Designing a minibinder for an acyltransferase from Parahaliea maris

A phenylalanine in a loop of this Parahaliea maris acyltransferase offers a broad aromatic surface, and side chains from both interface helices of a 63-residue minibinder gather around it. All structures and binding changes described here are computed, and none is confirmed by measurement.

Target sequence: MYGMNTAKILIWSLARVLPGHPIKTFTGRVRCRIGQKLVKEASPESIFAERLDLRGFDVKLGKLSGLGYDCLVITAGSHIHIGDRVTMGPRCTLVCNTHHFSVQGSEWVDSPSSKPIVIGDECFIATGATILGGVSIGSRSIVAAGAVVTEDVPPNSFVAGVPATVKRTTTPDRHHSNYKNCEENASSG

Starting binder: GLSEEAKAFVRMLARSAKGLGFFTEEQEQLHLQRLEIFQGGDSSPEEVAEFRALYRATLAEPN

Predicted structure:
Amino acid sequence: MYGMNTAKILIWSLARVLPGHPIKTFTGRVRCRIGQKLVKEASPESIFAERLDLRGFDVKLGKLSGLGYDCLVITAGSHIHIGDRVTMGPRCTLVCNTHHFSVQGSEWVDSPSSKPIVIGDECFIATGATILGGVSIGSRSIVAAGAVVTEDVPPNSFVAGVPATVKRTTTPDRHHSNYKNCEENASSG
Amino acid sequence: GLSEEAKAFVRMLARSAKGLGFFTEEQEQLHLQRLEIFQGGDSSPEEVAEFRALYRATLAEPN
Repeated sequence: MYGMNTAKILIWSLARVLPGHPIKTFTGRVRCRIGQKLVKEASPESIFAERLDLRGFDVKLGKLSGLGYDCLVITAGSHIHIGDRVTMGPRCTLVCNTHHFSVQGSEWVDSPSSKPIVIGDECFIATGATILGGVSIGSRSIVAAGAVVTEDVPPNSFVAGVPATVKRTTTPDRHHSNYKNCEENASSG
Repeated sequence: GLSEEAKAFVRMLARSAKGLGFFTEEQEQLHLQRLEIFQGGDSSPEEVAEFRALYRATLAEPN
């Protein structure tokens, strides 16, 4: 595993600069094939766009899902699961690790942690969004451009801002727009 | 009709789909569902027609 991860980093550092559209060009299709083999699990219909920066390979990527152009993916010993039909715009950041600083006695203590990211089926992750470790994004949700997602997102929700908050949701029940977790409203429906 | 904010969102959806190569009618229906979530409600028949016209026109733009 240790030496295998080093080899994967080197291989991807070369593959990520192969030019071209991931489906329409030969070199783009080669890049996607390489990405599909390097990560823990990927559909043969998954997309690894040009200049995607993978800094960890414990990633599962579903059917017709893509990691966008110039995105940054950092697993840091944790894992990322992306479902089916997820569209991800350019320059998104998925980062599992954080640094939690505290004071113990008279000293600063850095307490790094790494928690997984889960993105449900049919989500749209817009340009420049950041998703932090420990976040689960429910299916059919939209993360607005530039949003920073620090907490779980219920399914069928539009979230925006820094930190991201739920701006709109759709539910089977027309009256579940209240304050608390939209997942809870949708499920109680 | 669609608000200017919704039109901008539709163009963004189309450009993302174009970059990833997803052009099927099934995927277009997925993007309509995304528009409805973005707006917080169902689309009228007029809005659906406007979505399809704008989405397809944006897909057809030169690179």

That phenylalanine is target F124, met by binder F9, M12, L13 and S16 from helix 1 and R34 from helix 2. Elsewhere, binder L20 and F22 lie against target I47, while binder I37 and F38 reach target I142 and F158, respectively. Each round mutates the current lead, initially the starting binder.

Round 1. Problem: What does F22H do in the loop between the binder's helices? Solution: It is predicted to be helpful and joins the current lead. The phenylalanine rests on target I47 and L64, whereas the more polar histidine only grazes target I23. Binder Q33 and I37 gain contacts with target R140 and T170, so the benefit may arise away from the mutation.

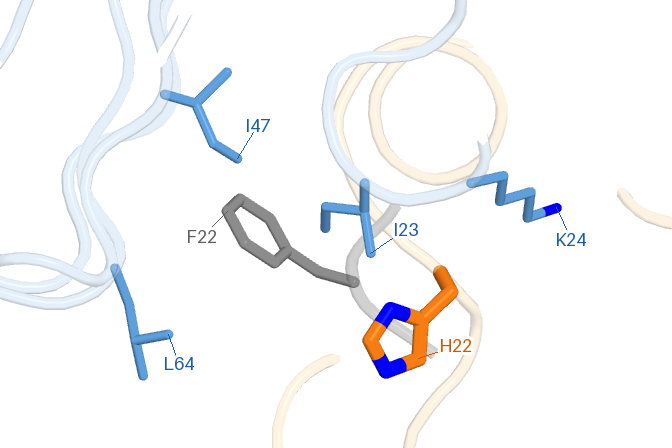
F22H near target I23, K24, I47 and L64, with the old side chain gray, the new one orange and target residues blue. These views use one predicted model apiece and draw its polar contacts as dashes; the text goes by what most predictions agree on, which may be fewer bonds.

Round 2. Problem: How does E5M in helix 1 fare? Solution: Predicted affinity falls sharply. Glutamate brushes target R168, while methionine finds no lasting partner and the binder shifts. Losing a negative charge near that arginine may be the cost.

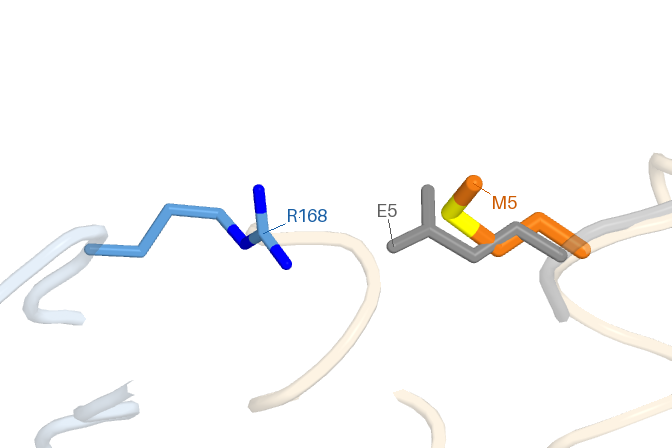
E5M beside target R168.

Round 3. Problem: What follows from S16D in helix 1? Solution: It is predicted to be harmful. Both side chains touch target F124, but the backbone hydrogen bond between binder K18 and target H21 disappears. A carboxylate may suit this spot less than a small, neutral hydroxyl.

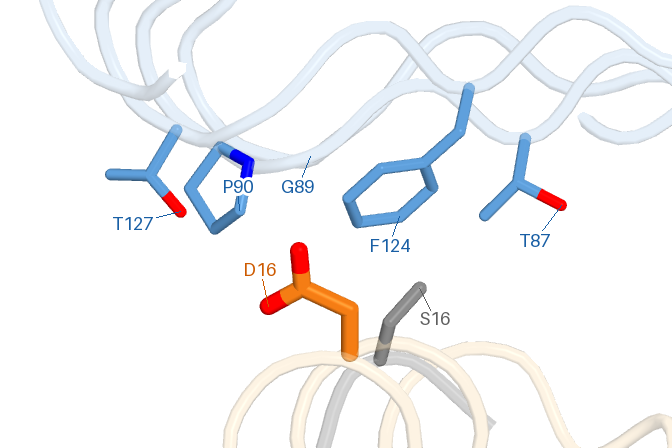
S16D with target T87, P90, F124 and T127.

Round 4. Problem: What happens with M12Y in helix 1 and L30Y in helix 2 together? Solution: Predicted affinity falls steeply. Methionine lies against target F124 and leucine against target E122, but with two bulky tyrosines the binder cannot be placed reliably. This round alone cannot divide the blame.

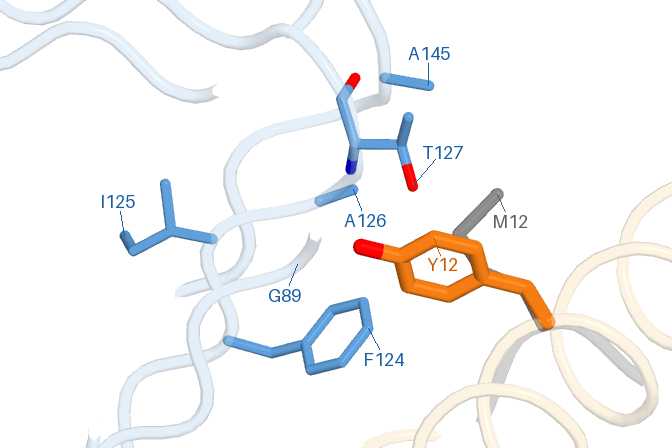
M12Y laid onto the earlier design's pose, near target F124, A126, T127 and A145.

Round 5. Problem: What is the effect of L20V in helix 1? Solution: Predicted affinity falls. Leucine touches target I47, whereas valine meets target Y69 instead. The shorter side chain may not reach I47, and its branching near the backbone generally suits helices less well.

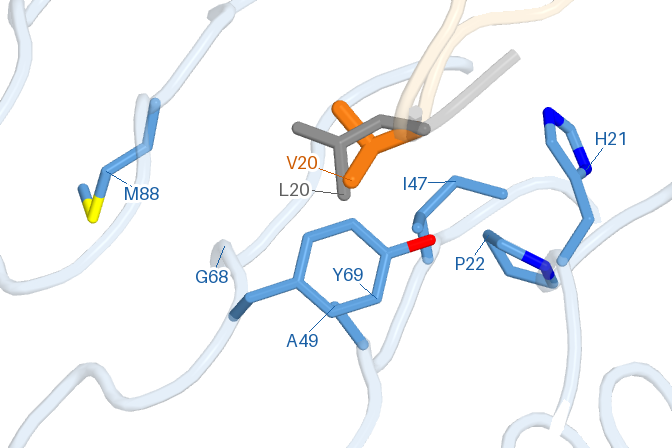
L20V among target H21, I47, A49 and Y69.

Round 6. Problem: How do E26T in helix 2 and G40L in the following loop fare? Solution: The pair is predicted to be very harmful. Glutamate has no regular target partner, glycine only skims target R168 and T170, and the variant's position is uncertain. Helix stability or loop flexibility might suffer, but neither mutation is isolated.

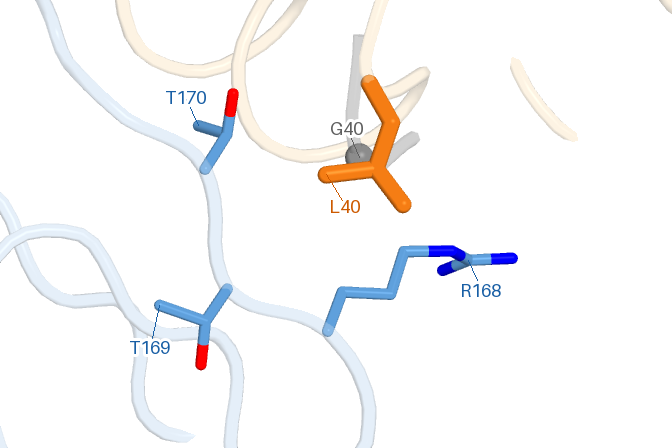
G40L beside target R168, T169 and T170.

Round 7. Problem: What does M12Y do alone? Solution: Predicted affinity falls a long way. Tyrosine keeps methionine's contact with target F124, adds target A126 and T127, and hydrogen-bonds to the latter's backbone and side chain. These contacts do not explain the loss, though the large ring may be hard to accommodate.

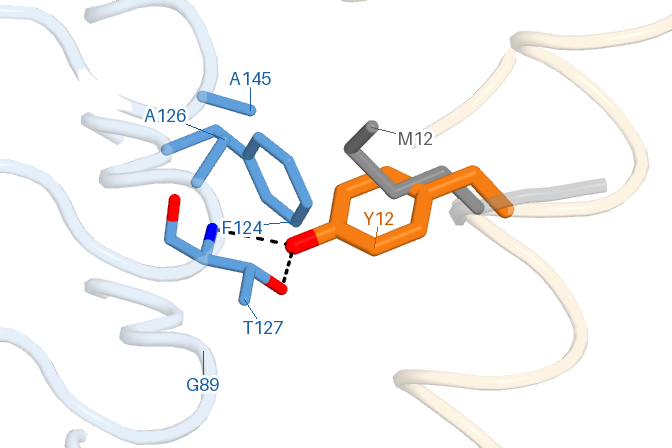
M12Y with target F124, A126, T127 and A145.

Round 8. Problem: What comes of E36S in helix 2? Solution: It is predicted to be harmless, but offers no clear gain and is not kept. Either side chain only grazes target T170, suggesting that this position contributes little.

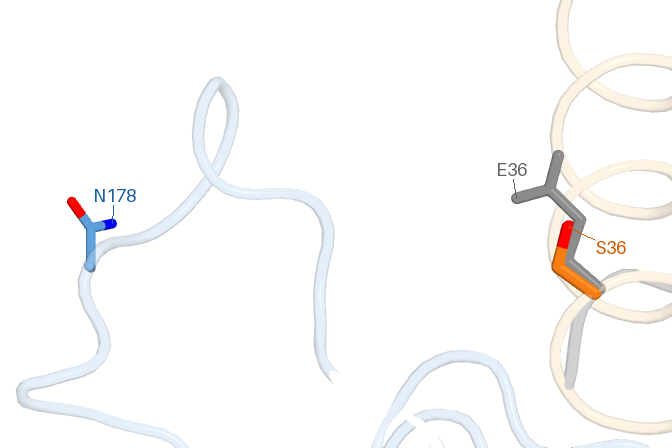
E36S with target N178.

Round 9. Problem: How does the binder respond to F9Y in helix 1? Solution: The mutation is predicted to be very harmful. Phenylalanine nestles against target F124 and I142, and the tyrosine variant has no dependable placement. Its added hydroxyl may be costly to bury between nonpolar side chains.

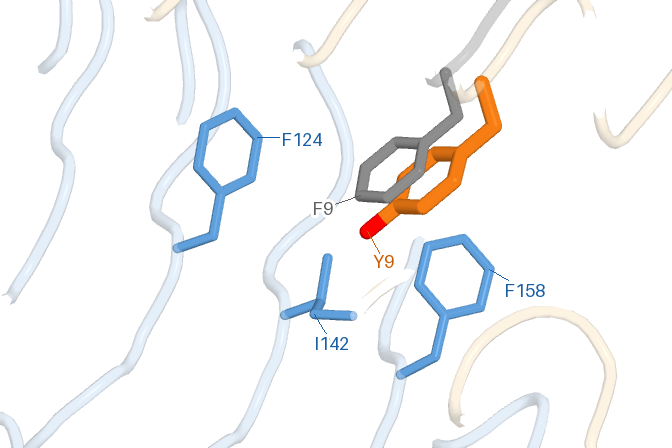
F9Y near target F124, I142 and F158.

Round 10. Problem: What does I37D do in helix 2? Solution: Predicted affinity falls sharply. Isoleucine touches target I142, N156, S157 and T170, of which aspartate retains only T170. The binder shifts, and its R34 loses a hydrogen bond to target T87. A short, charged group probably cannot replace this hydrophobic packing.

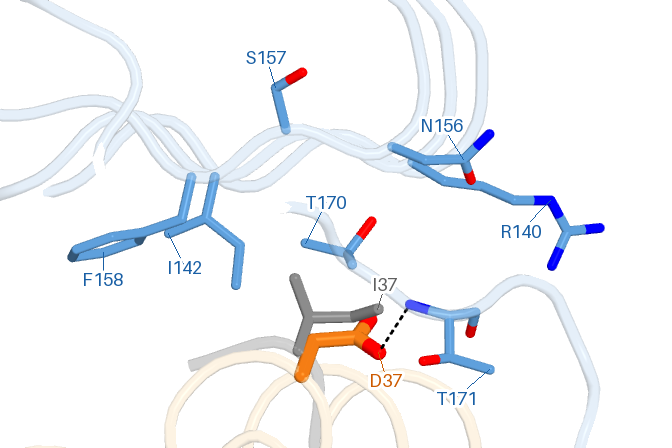
I37D among target I142, N156, S157 and T170.

Round 11. Problem: What follows from R34Y in helix 2 with G40Q in the next loop? Solution: Together they are predicted to be very harmful, leaving no trustworthy bound arrangement. Arginine hydrogen-bonds to target T87 and the backbone of target R85, E122 and C123, while glycine hardly meets the target. Tyrosine is unlikely to reproduce that network, although losing glycine could also matter.

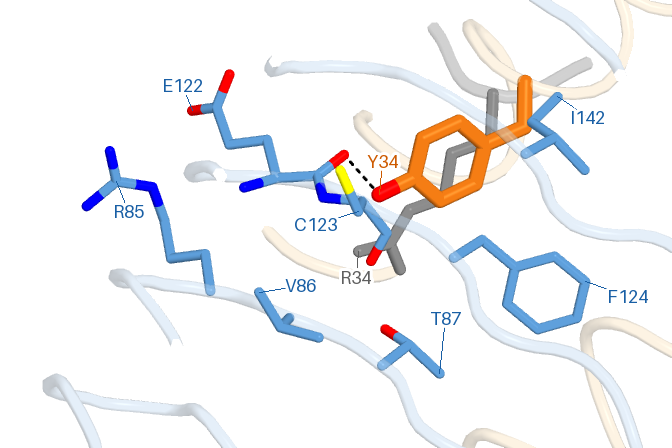
R34Y with target R85, T87, E122, C123 and F124.

Round 12. Problem: How does I37L in helix 2 fare? Solution: It is predicted to be harmful. Leucine keeps isoleucine's partners and adds target F158 and T169, but the binder moves, losing the links from its K18 and Q33 to target H21 and R140. Shape seems to matter here alongside hydrophobicity.

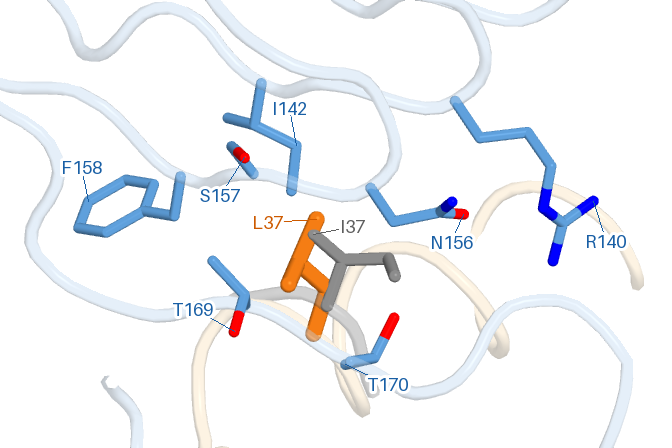
I37L among target I142, S157, F158, T169 and T170.

Round 13. Problem: What is the effect of F38N in helix 2? Solution: Predicted affinity falls greatly. Phenylalanine rests on target F158 and makes a backbone hydrogen bond to target R168. The variant cannot be positioned with confidence, plausibly because small, polar asparagine cannot replace the ring's packing.

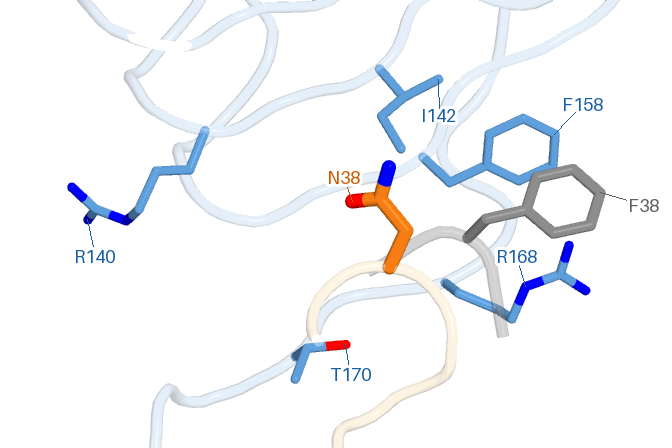
F38N laid onto the earlier design's pose, near target I142, F158 and R168.

Round 14. Problem: What happens with E5G in helix 1? Solution: It is predicted to be very harmful. The light contact with target R168 vanishes and the binder shifts. Glycine can loosen a helix, but helix-friendly methionine also fares badly, so the lost charge is the likelier shared cause.

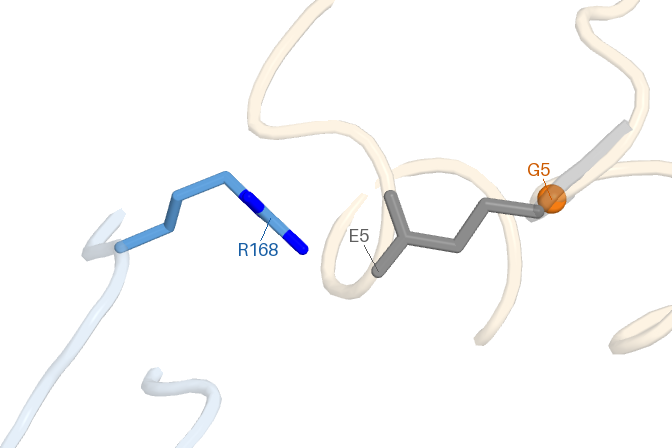
E5G beside target R168.

Round 15. Problem: How do F23E in the connecting loop and H31D in helix 2 fare? Solution: Predicted affinity rises, and both enter the current lead. Neither old side chain holds a target contact, nor does the aspartate, but the glutamate forms a salt bridge with target K24. Binder L20 gains target G66 and T87, and binder Q27 hydrogen-bonds to that threonine, while the contacts gained in round 1 lapse. Charge pairing may help, but neither mutation can take sole credit.

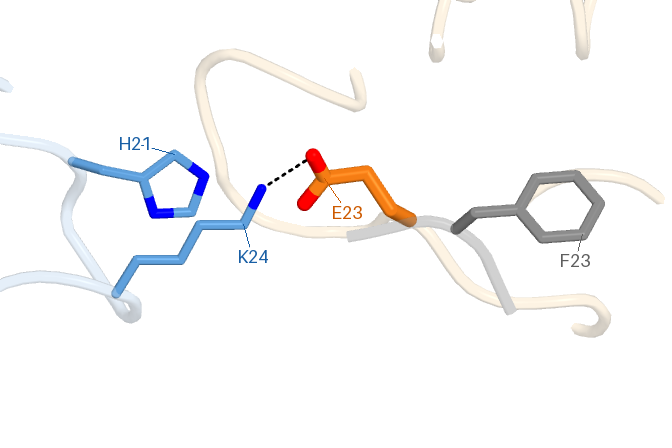
F23E with target H21 and K24.

Round 16. Problem: What does F38M do in helix 2? Solution: Predicted affinity falls. Methionine preserves both the contact with target F158 and the backbone hydrogen bond to target R168, so the contacts leave the loss unexplained. A flexible chain may match that aromatic partner less well than a flat ring.

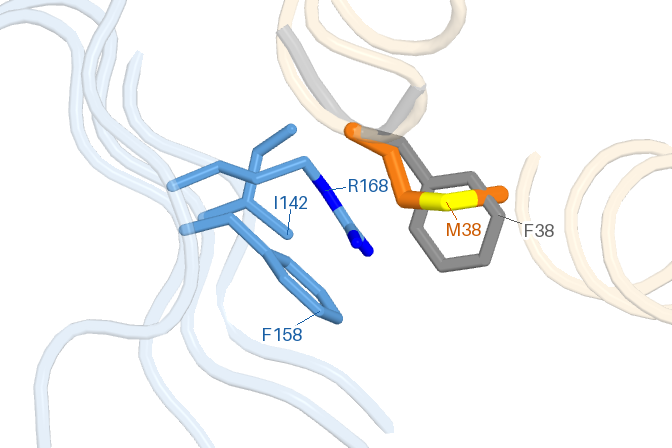
F38M near target I142, F158 and R168.

Round 17. Problem: What comes of M12D in helix 1? Solution: It is predicted to be helpful and is kept. Methionine touches target F124 and A145, whereas aspartate keeps F124 and hydrogen-bonds to target T127. The salt bridge from binder E23 to target K24 is lost. Since tyrosine also bonds to T127, the advantage may lie in making that bond with a compact side chain.

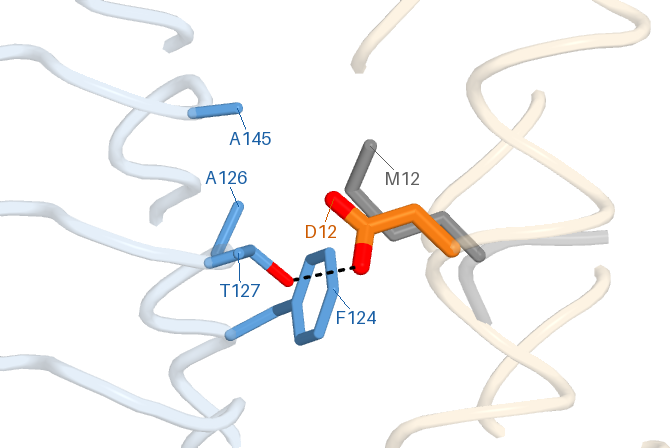
M12D with target F124, A126, T127 and A145.

The best design carries F22H, F23E, H31D and M12D. It is predicted to be far better than the start, with a confidently modelled interface.

Final binder: GLSEEAKAFVRDLARSAKGLGHETEEQEQLDLQRLEIFQGGDSSPEEVAEFRALYRATLAEPN

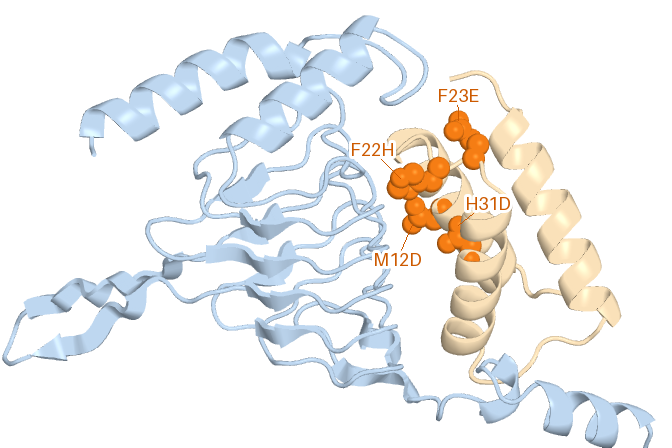
The final complex, with the target pale blue, the binder pale orange and side chains that differ from the start as orange spheres.

The predictions favor a closely fitted, largely nonpolar core against target F124, I142 and F158. On the binder, that means phenylalanine at 9 and 38, isoleucine at 37 and small, neutral serine at 16, with leucine at 20 reaching target I47. Binder L13 and L30 add packing and R34 bonds to the target backbone, although none is tested alone.

Around that core, the predictions favor polar binder residues: aspartate at 12 beside target T127, glutamate at 5 near target R168, histidine at 22, and E23 together with D31. In the final model, binder H22 rests on target L64 and binder E23 hydrogen-bonds to target H21. The predictions argue against tyrosine at binder positions 9 or 12, aspartate at 16 or 37 and, less certainly, replacing binder G40. At 20, 37 and 38, they prefer the original shapes even to the hydrophobic substitutes tried.